# Antibody substitutions at the surface of an SCP2 domain

The binder covers a patch of loops, helices and a short stretch of strand, where aromatic side chains lie among serines and arginines. This surface belongs to an SCP2 domain-containing protein from Nocardiaceae, and the binder is an antibody Fv. Nothing here is measured: every structure and outcome is a computed prediction.

Target sequence: MPFVDTERFTEALNLDPEFKIAARFWDAIIRLEIGDETYILVVREGRLKSMAPPAGNNFMTVSRNYDIEVSAPAEEWNRFFQRVPRPFYQDLFSAISRHNFRYGGDMKMFFAYYAALRRLFDFMRSYTRVAEEAK

Starting design: VH: QVELVQSGAEVKKPGESLKISCKGSGYDFALIVLGWVRQAPGKGLEWMGEIFPFSSEKEYSPSFQGQVTISADKSISTAYLQWSSLKASDTAMYYCARFHDSFDDEDYWGQGTLVTVSS VL: DIALTQPASVSGSPGQSITISCTGTSSDAEYFDGISWYQQHPGKAPKLMIYEDSKRPSGVSNRFSGSKSGNTASLTISGLQAEDEADYYCSSRHYREDVYVFGGGTKLTVL

The predicted pose of the binder on its target:
Amino acid sequence: MPFVDTERFTEALNLDPEFKIAARFWDAIIRLEIGDETYILVVREGRLKSMAPPAGNNFMTVSRNYDIEVSAPAEEWNRFFQRVPRPFYQDLFSAISRHNFRYGGDMKMFFAYYAALRRLFDFMRSYTRVAEEAK
Amino acid sequence: QVELVQSGAEVKKPGESLKISCKGSGYDFALIVLGWVRQAPGKGLEWMGEIFPFSSEKEYSPSFQGQVTISADKSISTAYLQWSSLKASDTAMYYCARFHDSFDDEDYWGQGTLVTVSS
Amino acid sequence: DIALTQPASVSGSPGQSITISCTGTSSDAEYFDGISWYQQHPGKAPKLMIYEDSKRPSGVSNRFSGSKSGNTASLTISGLQAEDEADYYCSSRHYREDVYVFGGGTKLTVL
């Protein structure tokens, strides 16, 4: 099960000039599912404001207010978050296209802000502990 | 409208190099995986490999690993298939293709590039 | 070996139904994803007829239907017409080896 250091990740991402520029006009609520764990990421004007589980833990109430969603089983995220991922685990769209990753919500937003999203997941990889893949 | 346009037919001798191209239009070329398929004369279709142009992530069929190079230049929306030293057995029709996936339930195929390698 | 096996040829008369089979090797059958079917006329690029075992792309006649049972997929063409004479390929992605595989192809002759 991948473990994301959400506090260090958020702090590091918000210091990155490339993310600030790419996300400058982006206002988004992102639902991220890593296996059984759900995170809500709030992005506003070039900053990741928060990354936390849904408030209240009512699965019917908190899970419906998002602009885009990305989900996959924990073992797929473990492959994605390796330091040197296998082909088509390196980038979110390649993983969606070739592996058991799902995307939902506003497709136009996803494509329009993909540079920011890619940068966000590149930083998340650096702050996520993963189980080593078997040789 | 999605379109894949390939470079023209090639007549080559064994040992020569070759780079054929596939230009995509009507979609965000960099963000969609593009594949290459070989069909030798009178034979079936063979998947050669594919590339995600944005990151240059690529995968080859084991039958073609080390035999060809797949690459892309996203700034001109063009993918390439390249040989450093052609063999007579490389004589075939070569297609680029955007296969159906989670983003689109349609296939888009180039018109094909016929490569003839003979003395 | 990762392979999809098809008969080399099938034939039928106009108006009949025919079925083309596609079988994964027993050692890798569980790793193949949804099966697609392609039609190819001479000198033309292949055309997608069926994807995800049984779904038809927009513009494909409902005379073409797909099914899958165990490690064998089938393409059925009903009301056979002369224009259906072509080569037919099954294909699938082997999700463990991250490769795409075509079957050997089946030549359909309309008598």

H: and L: mark the binder's heavy and light chains, and residues without a prefix are the target's. Numbering runs sequentially along each chain. Each step is compared with the current lead, initially the starting design.

## H:L31I

Does H:L31I raise binding?

It doesn't; it lowers predicted binding, and the starting design stays. In CDR-H1, H:L31 rests against F93, F111 and Y114, while the isoleucine variant cannot be placed reliably on the target. The side chains are the same size, so branching nearer the backbone may fit this aromatic cluster poorly.

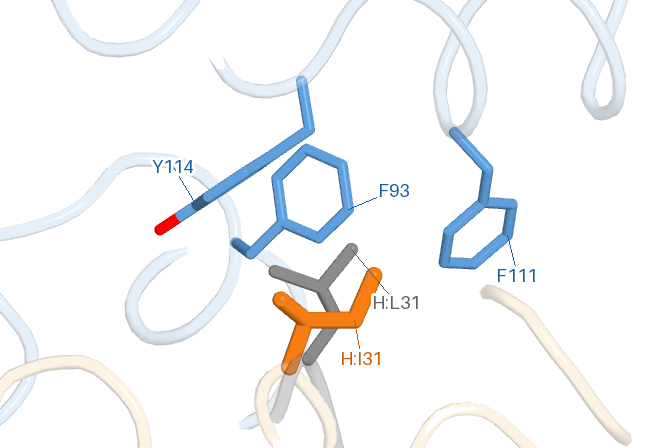
H:L31I beside F93, F111 and Y114, with the old side chain gray, the new one orange and target residues blue. The close-ups each come from a single predicted structure, whose polar contacts are dashed; the text counts only contacts that most of the models share.

## L:Y100W

What happens to binding when L:Y100W is introduced?

Predicted binding increases, and this variant becomes the current lead. Neither ring makes lasting contact with the target from this CDR-L3 position. Elsewhere, H:D101 settles against S97, so the benefit may be indirect.

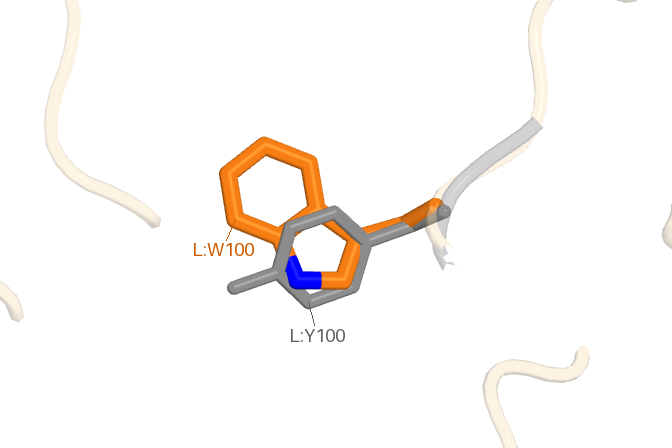
L:Y100W, with no target residue near enough to draw.

## H:K58L

Would H:K58L make the antibody bind any differently?

No, predicted binding is essentially unchanged, and lysine stays. Either side chain only grazes P87 and F88 from CDR-H2, which probably leaves leucine little surface to bury.

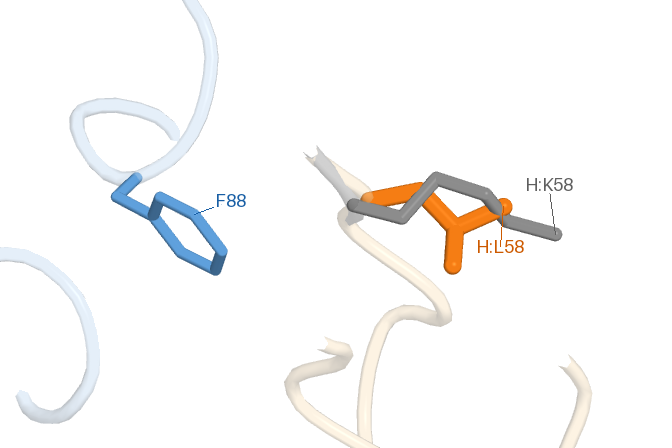
H:K58L beside the target's F88.

## L:E97L

Is L:E97L an upgrade over the current lead?

No, it is predicted to be a sideways move and is not kept. Neither residue at this CDR-L3 position engages the target consistently. H:E59 loses its contact with F88, apparently at little cost.

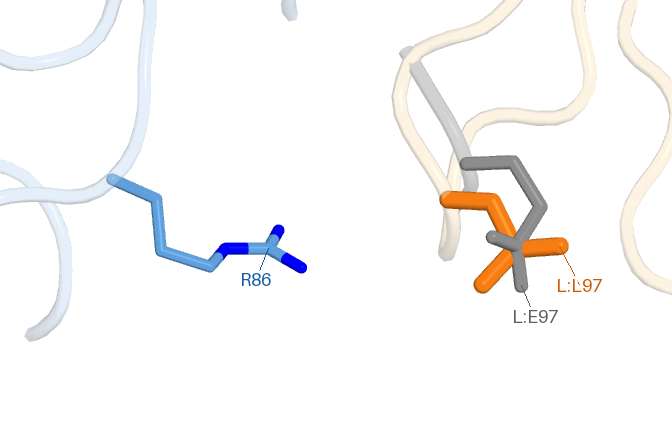
L:E97L near the target's R86.

## H:V33I

Can H:V33I be made without losing binding?

Yes, binding is predicted to improve greatly, making this the current lead. Valine in CDR-H1 touches F88 and R98; isoleucine keeps both and also reaches F93 and S94. Its extra carbon plausibly fills spare room, outweighing the loss of a salt bridge between H:D101 and R98.

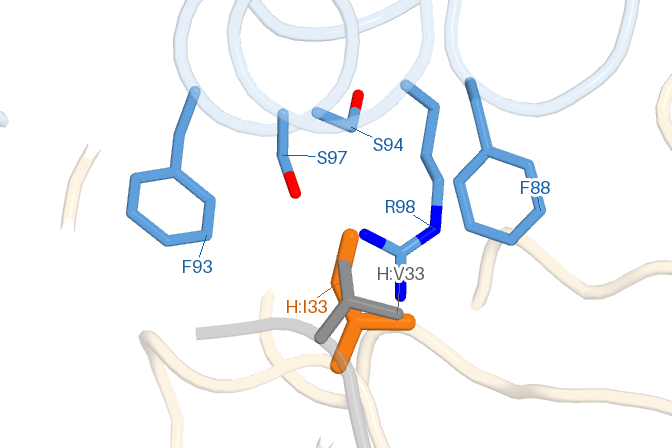
H:V33I among F88, F93, S94, S97 and R98.

## L:R93D

Does L:R93D make this a weaker binder?

Not weaker, just equivalent in the prediction, so arginine stays. L:R93 in CDR-L3 lies against R98 and hydrogen-bonds to its backbone, but also brings positive charges together. Aspartate has no persistent target contact, so the relief from repulsion may cancel the lost interactions.

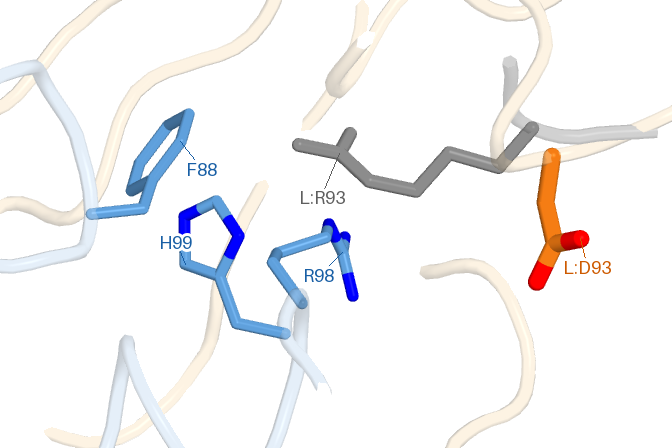
L:R93D near F88, R98 and H99 of the target.

## L:W100E

Does L:W100E raise binding?

It doesn't; predicted binding is flat, and tryptophan stays. The ring only brushes R98, and glutamate makes no lasting contact. Tryptophan therefore seems dispensable in this design, and direct contacts do not explain its earlier advantage over tyrosine.

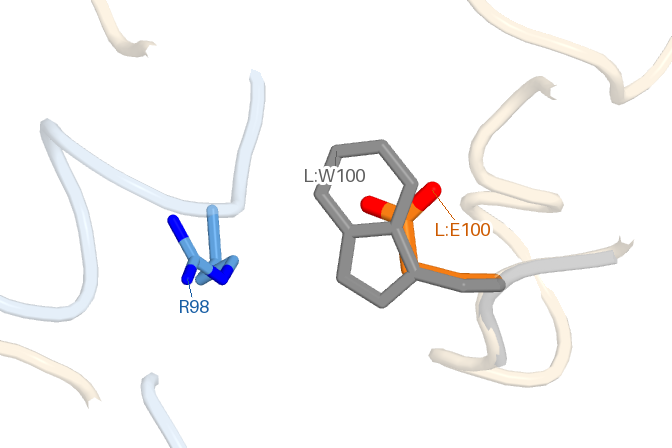
L:W100E near the target's R98.

## H:I33A

If H:I33A is introduced, what happens to binding?

Predicted binding decreases sharply, and the substitution is dropped. Isoleucine spans F88, F93, S94 and R98, whereas alanine yields no dependable model of the complex. A lone methyl group is probably too small to fill this space.

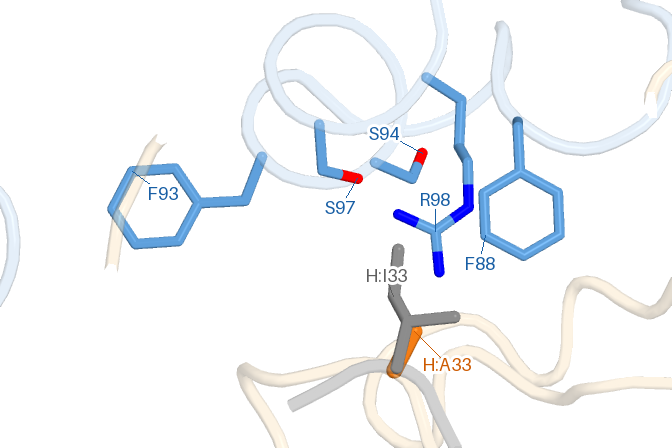
H:I33A among F88, F93, S94, S97 and R98.

## H:I32V/H:S55Q/H:E59I

Would H:I32V/H:S55Q/H:E59I leave the antibody binding any differently?

Yes, it is predicted to bind far more weakly, so none of these is kept. In CDR-H1, H:I32V loses a faint contact with F93. In CDR-H2, H:Q55 skims Q90, D91 and R118 as serine does, while H:I59 sits more firmly against P87 and F88 than glutamate.

Elsewhere, H:F103 gains contact with M107, but H:E57 loses hydrogen bonds to S94 and the backbone of Y89 and Q90. That loss may outweigh the added hydrophobic contact, though no single substitution can be blamed.

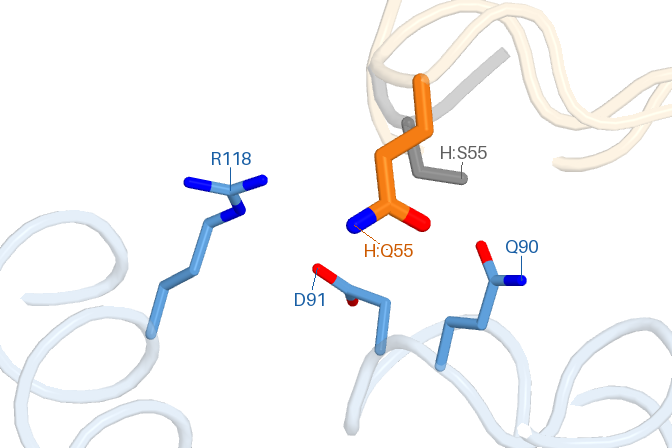
H:S55Q beside Q90, D91 and R118.

## H:E50Y

Is H:E50Y an upgrade for binding?

No, it is a large predicted downgrade, and glutamate stays. H:E50 in CDR-H2 lies against F88 and R98 and forms a salt bridge with the arginine. With tyrosine, no convincing bound arrangement emerges, perhaps because of the lost charge, the added bulk or both.

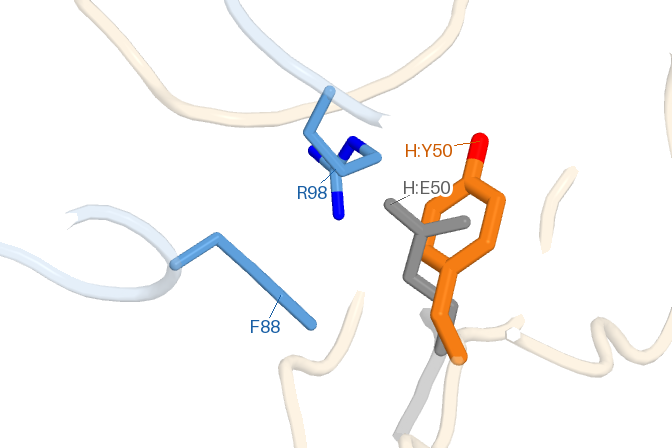
H:E50Y beside F88 and R98.

## H:F103N

Can H:F103N be made without losing binding?

No, binding is expected to drop steeply, so phenylalanine stays. From CDR-H3, its ring nestles among F93, I96, Y103, F110 and F111. Of these, asparagine touches only F93. It adds a hydrogen bond to S97, and H:D101 regains its salt bridge with R98, but these polar gains seem a poor exchange for hydrophobic burial.

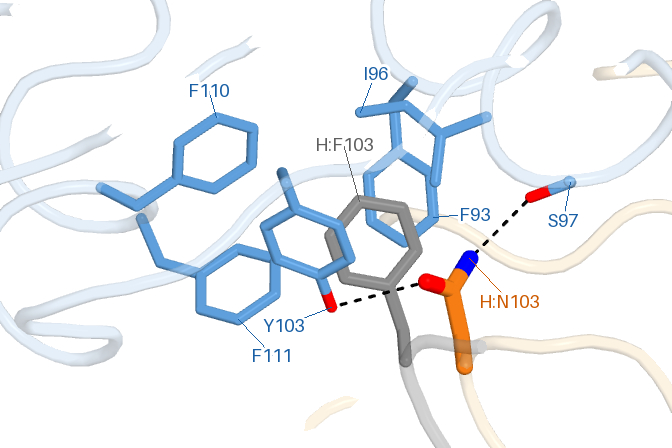
H:F103N among F93, I96, S97, Y103, F110 and F111.

## H:E50R

Does H:E50R make this a weaker binder?

Yes, a far weaker one in the prediction, and it is set aside. Arginine puts a positive charge where glutamate pairs with R98. Repulsion is a likely cause, although the variant's placement is too uncertain to show it.

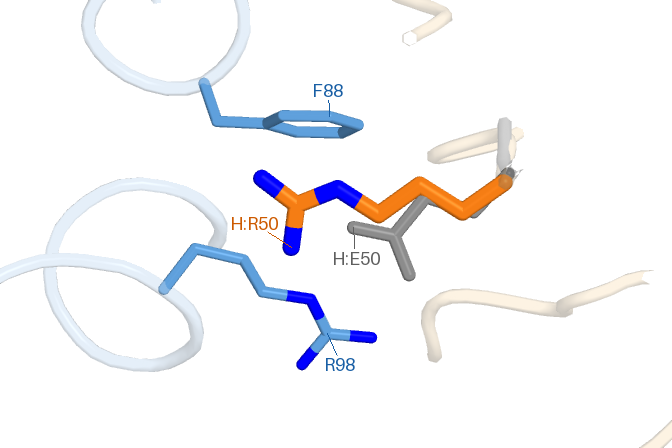
H:E50R laid onto the earlier design's pose, beside F88 and R98.

## H:E50A

Does H:E50A raise binding?

It doesn't; it greatly lowers predicted binding, and glutamate stays. Alanine cannot pair with R98, and the modelled complex is again unreliable. Since small, aromatic and positive replacements all fare badly, losing glutamate's salt bridge and fit explains the pattern better than crowding alone.

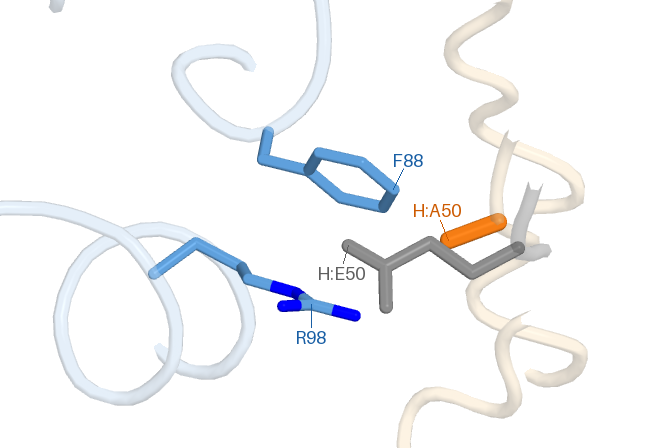
H:E50A beside F88 and R98.

## H:D28P/H:I33V/L:R93L

What happens to binding with H:D28P/H:I33V/L:R93L?

Predicted binding increases, and all three substitutions enter the current lead. In CDR-H1, H:P28 meets F111, where aspartate has no stable contact. H:V33 gives up F93 and R98, keeps F88 and S94, and now touches S97, hydrogen-bonding to it through its own backbone. L:L93 still leans on R98, without arginine's hydrogen bond or its like charge.

Elsewhere, H:E59 meets P87, and H:S102 touches R102 and hydrogen-bonds to the backbone of Y103. H:E57 loses its packing against Q90 and its hydrogen bonds to the backbone of Y89 and Q90. Valine trails isoleucine when changed alone, so its companions may compensate for it or alter its fit; this step cannot separate their effects.

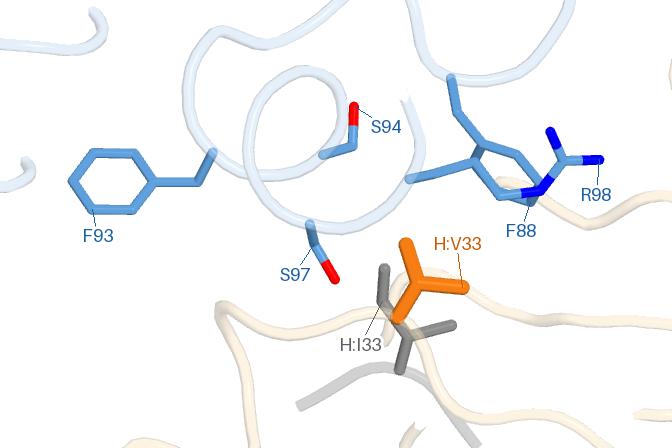
H:I33V among F88, F93, S94, S97 and R98.

## H:F52K

Would H:F52K make the antibody bind any differently?

Yes, far more weakly according to the prediction, so phenylalanine stays. H:F52 in CDR-H2 covers F88, D91, F93 and S94, while the lysine variant has no trustworthy placement. Although D91 offers an opposite charge, a flexible, charged chain probably cannot replace a flat ring against these aromatic neighbours.

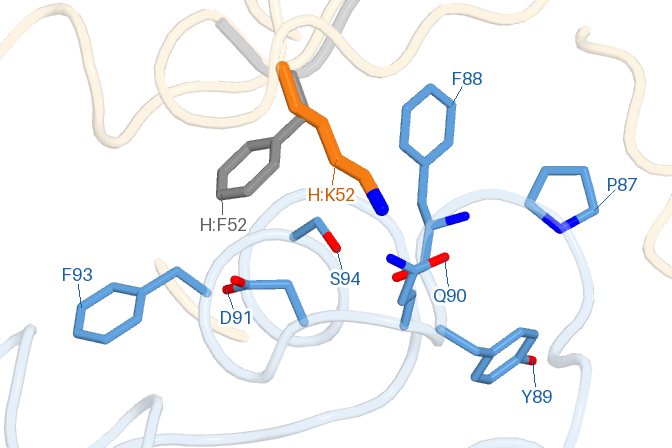
H:F52K laid onto the earlier design's pose, near F88, D91, F93 and S94.

## The resulting design

The best design overall carries H:D28P/L:R93L/L:Y100W, with H:V33 back as it began. It is predicted to bind far better than the start, and its interface is modelled with confidence.

Final design: VH: QVELVQSGAEVKKPGESLKISCKGSGYPFALIVLGWVRQAPGKGLEWMGEIFPFSSEKEYSPSFQGQVTISADKSISTAYLQWSSLKASDTAMYYCARFHDSFDDEDYWGQGTLVTVSS VL: DIALTQPASVSGSPGQSITISCTGTSSDAEYFDGISWYQQHPGKAPKLMIYEDSKRPSGVSNRFSGSKSGNTASLTISGLQAEDEADYYCSSLHYREDVWVFGGGTKLTVL

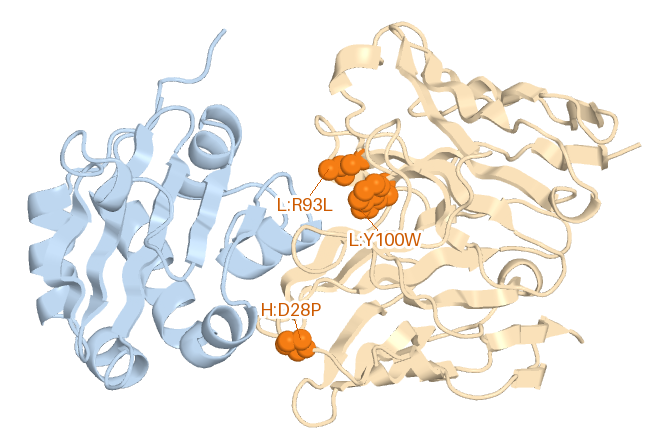
The whole final complex, with the target pale blue, the binder pale orange and side chains that differ from the start as orange spheres.

## What does this target want from a binder?

The predictions favor well-fitted hydrophobic side chains around F88, F93 and F111: leucine at H:31 and phenylalanine at H:52 and H:103. H:33 suits a branched hydrophobic residue. Isoleucine wins the direct comparison, though valine serves in the best design alongside H:P28 and L:L93, whose benefit is seen only in combination.

They also favor glutamate at H:50, paired with R98. H:58, L:93, L:97 and L:100 are more forgiving, each tolerating a change of charge, although tryptophan outperforms tyrosine at L:100.

The changes to avoid, as modelled, are removing the H:50 glutamate, shrinking H:33 to alanine, swapping H:L31 for isoleucine, and trading the rings at H:52 or H:103 for polar or charged side chains.